User: What surface does this minibinder cover on its target, an RNA polymerase sigma-70 region 2 domain-containing protein from the Parcubacteria group?

Target: MSSFDENNISERKLVREAAVNQTARQQLRKELLPYVVRATKEFMQSRDISKHRERELVEVGMASFNRIFNIYLKNSGDRDDEEGHFYAYYIWWMRQAIVAYLK

Starting binder: QRRIEQIIATLRVLSPSISRRAVRRLREAAREGADLEEYIEILREEGASESLRRLFRYLYRAFRAQ

Computed backbone of the complex, before any changes:
């Protein structure tokens, strides 16, 4: 089992717990942060953005965590989402937030 | 093709071990107008796990409505 597969199983368990438990939600936010940092760095590199703005843009990417998580839960609540992929969903939305911020 | 680039960027964040050859093949397929199953076959041939292939399907479908 690859490390991606192990992280995916752990992610799904934590997302389910975070829906009903605030401690789990804070842990989910904490576990998400390294991915947001990596995605922000890759976005900045592709757009030739100065490294000095990294912390600023990471903060922008994390600012909507609770809102995006709640939307994710609403969209997946019908059981039609056979494979929950919250981290992938979040990375998509955080890029949109950064793009909007830089306009 | 824009959708495929955004999916690739997401996969590289979540699975940084994805090979440069896999990325190149996905990009080439996008330029040729490949469908979803062609992308999935490329990933399978390049050694991507079933979980990673399912993630690709999820993202592809999720972005179709845009």
């Amino acid at each position: 089992m690859s490390s991606f597969d192990e992280n995916n199983i752990s992610e799904r368990k934590l997302v389910r717990e975070a829906a009903v438990n605030q401690t789990a939600r804070q842990q989910l936010r904490k576990e998400l942060l390294p991915y947001v940092v990596r995605a922000t760095k890759e976005f900045m590199q592709s757009r030739d953005i100065s490294k000095h703005r990294e912390r600023e843009l990471v903060e922008v990417g994390m600012a909507s965590f609770n809102r995006i998580f709640n939307i994710y839960l609403k969209n997946s609540g019908d059981r039609d989402d056979e494979e929950g992929h919250f981290y992938a969903y979040y990375i998509w939305w955080m890029r949109q937030a950064i793009v909007a911020y830089l306009k | 093709q824009r959708r495929i680039e955004q999916i690739i960027a997401t996969l590289r964040v979540l699975s940084p071990s994805i090979s440069r050859r896999a990325v190149r093949r996905l990009r080439e397929a996008a330029r040729e107008g490949a469908d979803l199953e062609e992308y999935i076959e490329i990933l399978r041939e390049e050694g991507a796990s079933e979980s990673l292939r399912r993630l690709f399907r999820y993202l592809y479908r999720a972005f179709r409505a845009q």

Advisor: A helical, largely aromatic patch running from the target's Phe4 past Tyr35 and Ala88 to Trp92, covered by the binder's first and fourth helices. All structures and binding effects here are computed, not measured.

User: Is L55F with Y58F expected to enhance or reduce affinity?

Advisor: Expected to reduce it greatly. In the parent sequence, Leu55 rests against the target's Phe4 and His85, and Tyr58 against His85. The mutant has no reliable pose, so added bulk or the missing hydroxyl could be responsible.

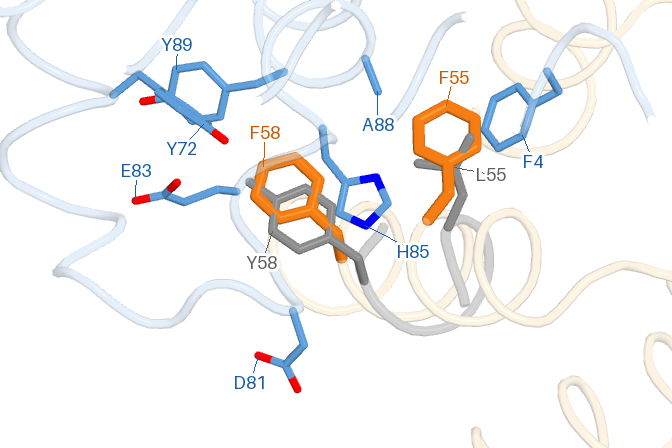
L55F and Y58F near the target's Phe4, His85 and Tyr89, with old side chains gray, new ones orange and target residues blue. The close-ups each come from a single predicted structure, whose polar contacts are dashed; some don't hold up in repeat predictions, and the text doesn't count them.

User: Predict which way L14A shifts affinity.

Advisor: Downward; affinity likely drops sharply. Leu14 nestles among the target's Tyr35, Tyr87, Ala88 and Ile91. Alanine probably leaves that hydrophobic pocket unfilled, though its placement is uncertain.

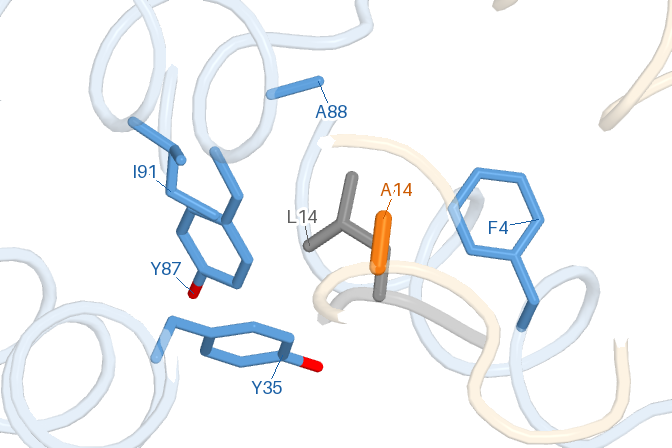
L14A with the target's Tyr35, Tyr87, Ala88 and Ile91.

User: What's the binding outcome of L14Y?

Advisor: A predicted reduction, milder than with alanine, and again without a dependable pose. A rigid ring with a polar tip may fit leucine's pocket poorly.

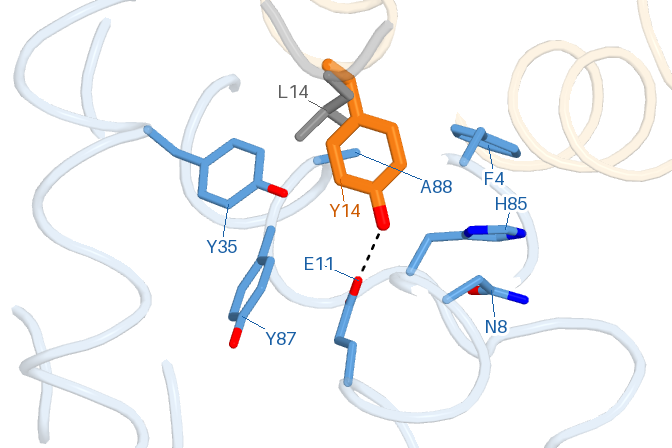
L14Y with the target's Phe4, Tyr35 and Tyr87.

User: What's the likely effect of R12Q with L59E?

Advisor: Likely a large loss in binding, with no convincing pose. The binder's Arg12 only grazes the target's Glu42, while Leu59 covers the target's Ala88. Burying a charge there could be costly, but neither replacement is tested alone.

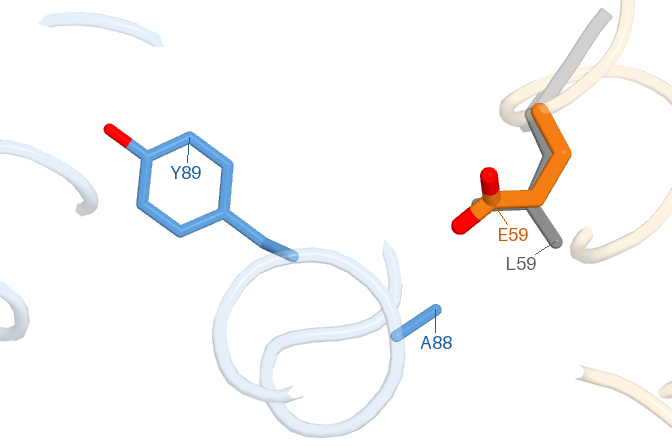
L59E beside the target's Ala88 and Tyr89.

User: Should Q6N with L14M enhance or reduce affinity?

Advisor: Expected to enhance it, and this becomes the parent sequence. Asn6 keeps glutamine's contact with the target's Trp92. Met14 retains Tyr35, Tyr87 and Ala88, though it and Val13 lose Ile91. The binder's Leu55 now reaches Ala88, and Phe63 reaches Tyr89 and Trp93. Flexible methionine may let the fourth helix settle closer, but the credit belongs to the pair.

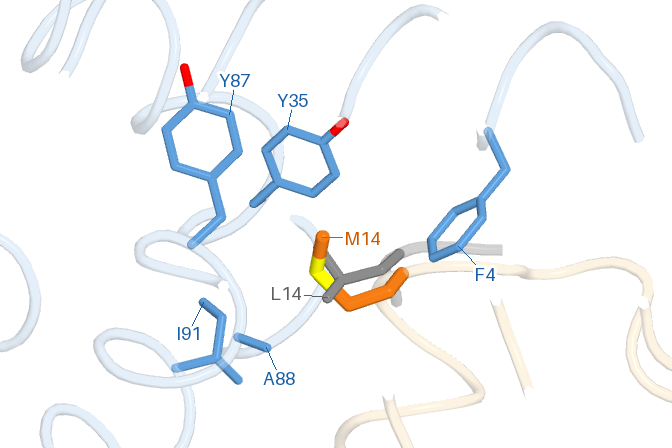
L14M among the target's Tyr35, Tyr87, Ala88 and Ile91.

User: Which way does A9V with T10V move affinity?

Advisor: Upward; affinity likely rises, and both are carried forward. Ala9's backbone and Thr10 give up hydrogen bonds to the target's Arg95. Instead, Val9 leans on Arg95, Val10 adds Trp92 to its Ala88 contact, and Val13 regains Ile91. Nonpolar packing seems to outweigh the lost bonds.

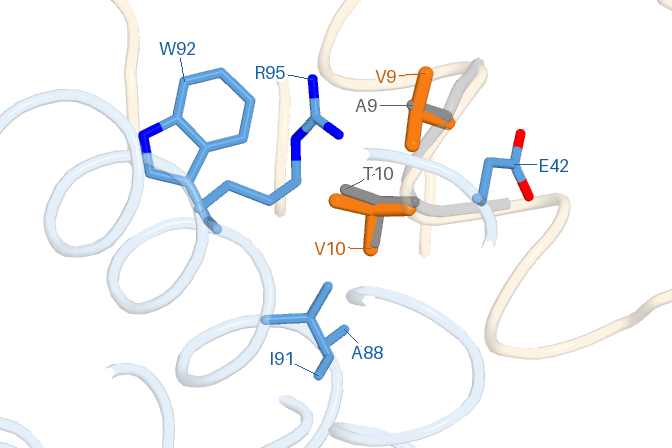
A9V and T10V near the target's Ala88, Trp92 and Arg95.

User: What's the outcome of R12M with L55S?

Advisor: A predicted reduction. In the current parent sequence, Arg12 forms a salt bridge with the target's Glu42, whereas methionine finds no lasting partner. Ser55 keeps Phe4 and hydrogen-bonds to His85, but loses Ala88. Either loss could matter.

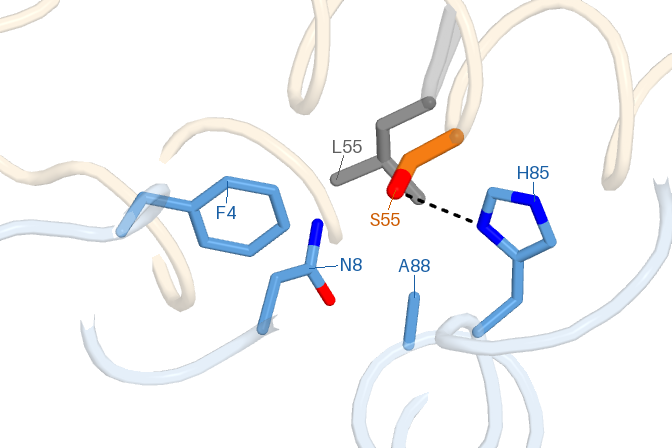
L55S with the target's Phe4, His85 and Ala88.

User: What's the likely effect of I7L?

Advisor: Likely a loss in binding. Both side chains touch the target's Trp92, so the contacts don't explain it.

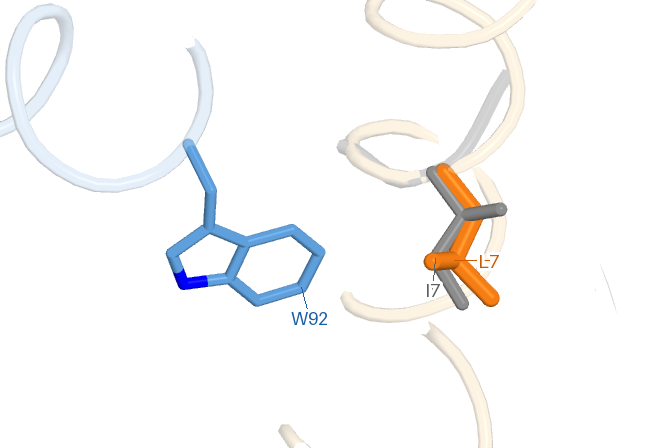
I7L beside the target's Trp92.

User: Is L52F with F63L expected to be enhancing or reducing?

Advisor: Expected to be reducing. Position 52 keeps the target's Phe4, but Leu63 holds only Trp92, where phenylalanine also spans Tyr89 and Trp93. The binder's Ile7 and Val10 lose Trp92, and Tyr58 loses Tyr89. Thinner aromatic packing may outweigh the new contacts from Met14 to Phe4 and Ser49 to Asp5.

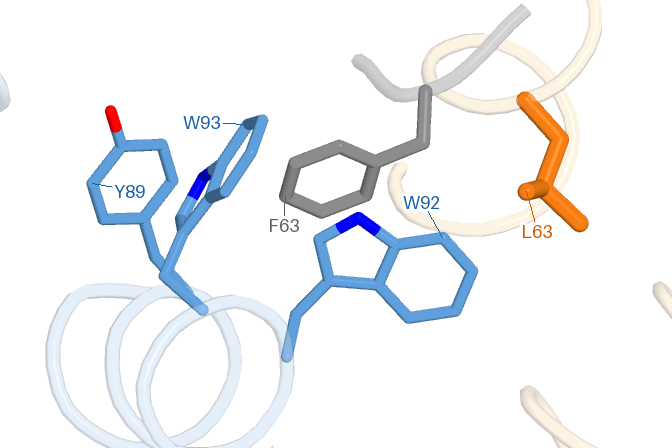
F63L with the target's Tyr89, Trp92 and Trp93.

User: Predict the direction for R3F.

Advisor: Upward; affinity likely rises, making this the parent sequence. Arg3 merely brushes the target's Trp92, while phenylalanine sits against it. Ring-to-ring packing plausibly explains the gain, even as the binder's Gln66 leaves Trp92.

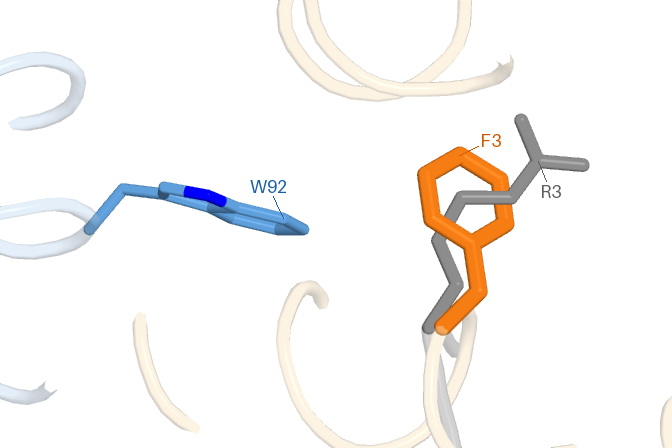
R3F beside the target's Trp92.

User: What's the binding outcome of N6W with V13D?

Advisor: A large predicted reduction, without a trustworthy pose. In the parent sequence, Asn6 touches the target's Trp92 and hydrogen-bonds to Arg95. Val13 contacts Tyr35, Ala39 and Ile91, its backbone bonding to Arg38. Tryptophan may crowd the first site, and aspartate may bury a charge in the second.

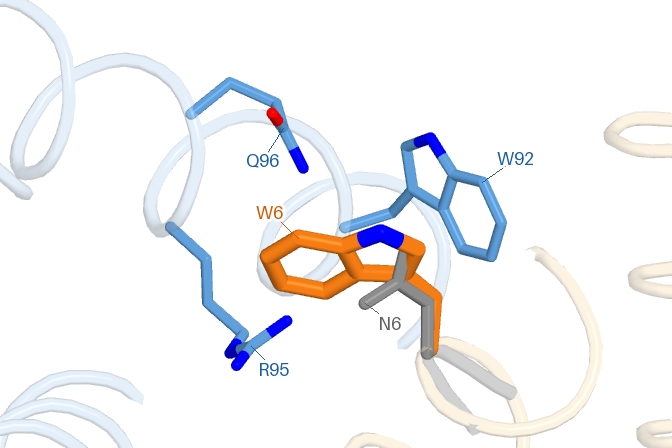
N6W, laid onto the earlier design's pose, near the target's Trp92, Arg95 and Gln96.

User: What's the likely effect of F63Y?

Advisor: Likely a large loss. Tyr63 keeps the target's Trp92 but loses Tyr89 and Trp93, while the binder's Phe3 leaves Trp92 and Leu59 leaves Ala88. The added hydroxyl apparently keeps the ring from seating in this aromatic cluster.

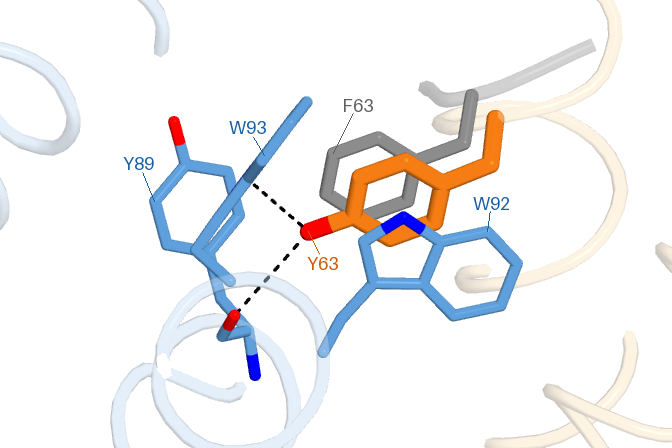
F63Y with the target's Tyr89, Trp92 and Trp93.

User: Should L55A enhance or reduce affinity?

Advisor: Expected to reduce it. Alanine retains the target's His85 but cannot reach Phe4 or Ala88. The binder's Ser51 loses its hydrogen bond to Asp5, and its Arg54 nears the target's like-charged Arg12. Despite new contacts elsewhere, leucine seems to position this helix better.

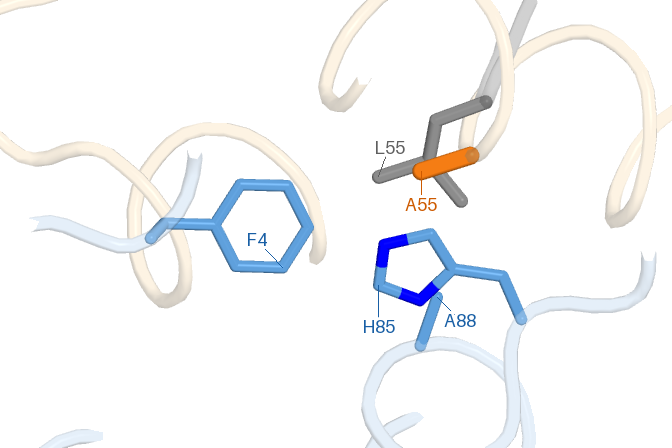
L55A with the target's Phe4, His85 and Ala88.

User: Which way does S51M with L52W shift affinity?

Advisor: Downward; affinity likely falls steeply. Ser51 and Leu52 both meet the target's Phe4, and the serine hydrogen-bonds to Asp5. Neither larger residue keeps a steady contact, suggesting that this corner cannot take so much bulk.

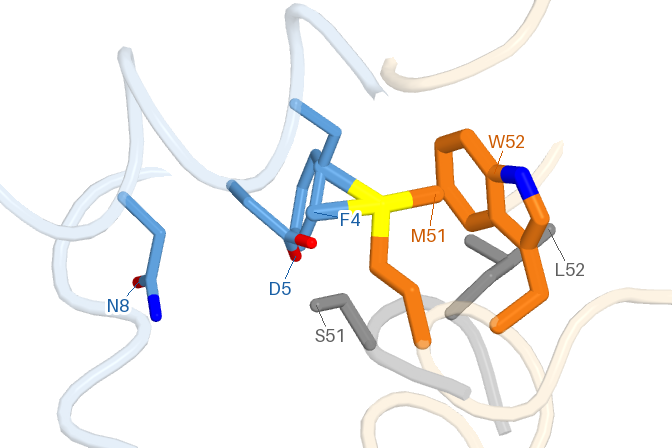
S51M and L52W near the target's Phe4, Asp5 and Asn8.

User: What's the outcome of F3D with I7F?

Advisor: A large predicted reduction. Asp3 scarcely reaches the target's Trp92, while Phe7 touches it as isoleucine does. Losing the ring at position 3 is a plausible cause, though bulk at 7 may contribute.

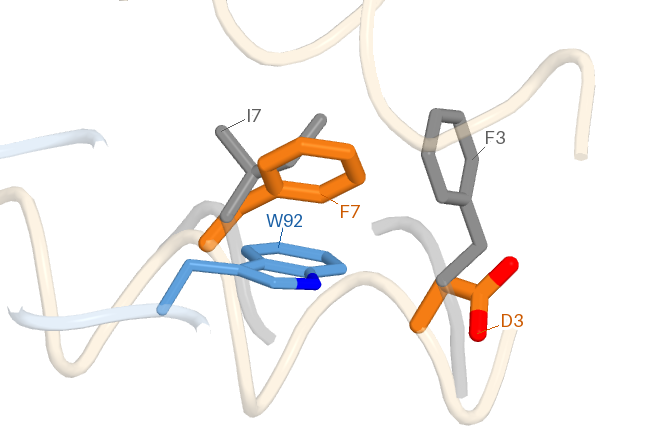
F3D and I7F beside the target's Trp92.

User: What's the likely effect of M14F with L59I?

Advisor: Likely a large loss. Phe14 keeps methionine's partners and adds the target's Ile91, while Ile59 keeps Ala88 and adds Trp92. Those gains don't explain the drop; the stiffer side chains may strain the fit.

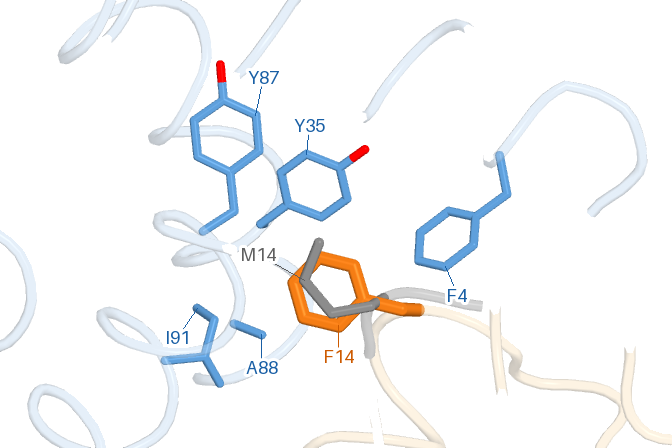
M14F among the target's Tyr35, Tyr87, Ala88 and Ile91.

User: Is L55R with F63Y expected to be enhancing or reducing?

Advisor: Expected to be strongly reducing. Arg55 keeps leucine's contacts, adding a salt bridge to the target's Glu11 and hydrogen bonds to Asn8, His85 and the Gly84 backbone. Tyr63 bonds to the Ala88 backbone but again loses Tyr89 and Trp93. F63Y fares very poorly alone, so arginine's own effect is unclear.

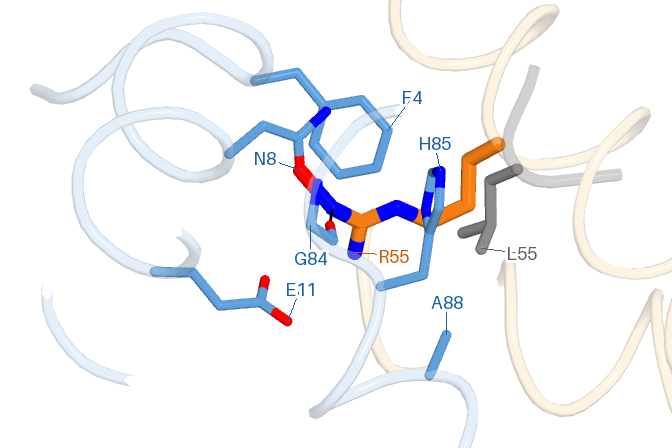
L55R with the target's Asn8, Glu11, Gly84 and His85.

User: Predict the direction for Y58F with L59N.

Advisor: Downward; affinity likely drops sharply, and no clear pose emerges. In the parent sequence, Tyr58 lies against the target's His85 and Tyr89, and Leu59 against Ala88. Polar asparagine may suit that spot poorly, but the missing hydroxyl could also matter.

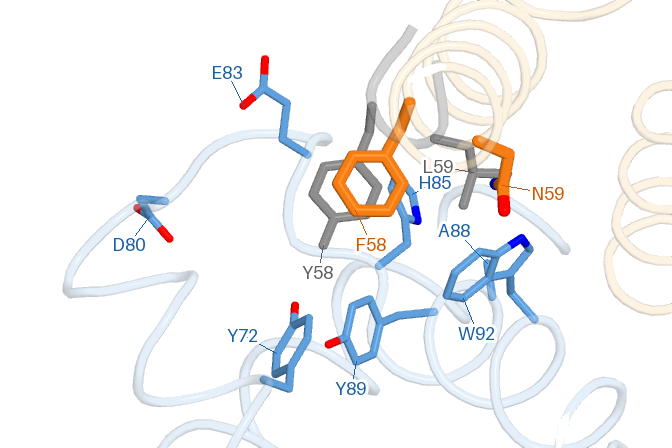
Y58F and L59N near the target's His85, Ala88 and Tyr89.

User: Which design comes out best, and what does this target want?

Advisor: The mutant carrying R3F, Q6N, A9V, T10V and L14M, which is predicted to bind far better than the start, with a confidently modelled interface.

Final binder: QRFIENIIVVLRVMSPSISRRAVRRLREAAREGADLEEYIEILREEGASESLRRLFRYLYRAFRAQ

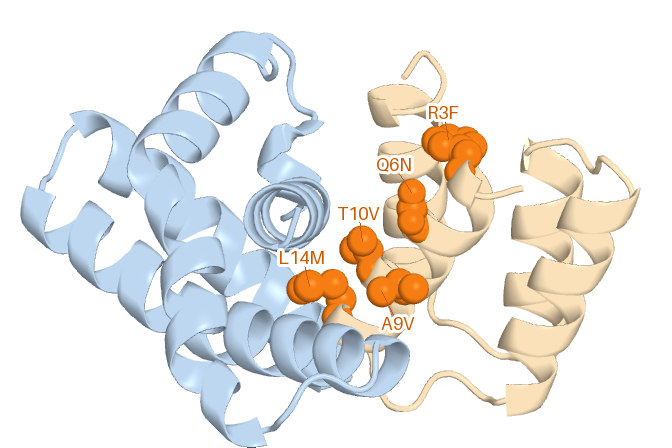
The final complex, with the target pale blue, the binder pale orange and side chains that differ from the start as orange spheres.

The predictions favor closely fitted hydrophobic packing. On the binder's first helix, that means Phe3, Ile7 and Val10 around the target's Trp92, Val9 against Arg95, and Val13 and a flexible Met14 by Tyr35. On the fourth, it means leucines at 52, 55 and 59 across the target's Phe4 and Ala88, Tyr58 against His85, and Phe63 among Tyr89, Trp92 and Trp93. Polar links finish the edges, from the binder's Asn6 to Arg95, Ser51 to Asp5 and Arg54 to Glu83.

They disfavor alanine at 14 or 55, tyrosine at 14 or 63, and leucine at 7. With less certainty, since these replacements come in pairs, they also argue against bulk at 51 and 52, phenylalanine at 14, and acidic or polar residues at 3, 13 and 59.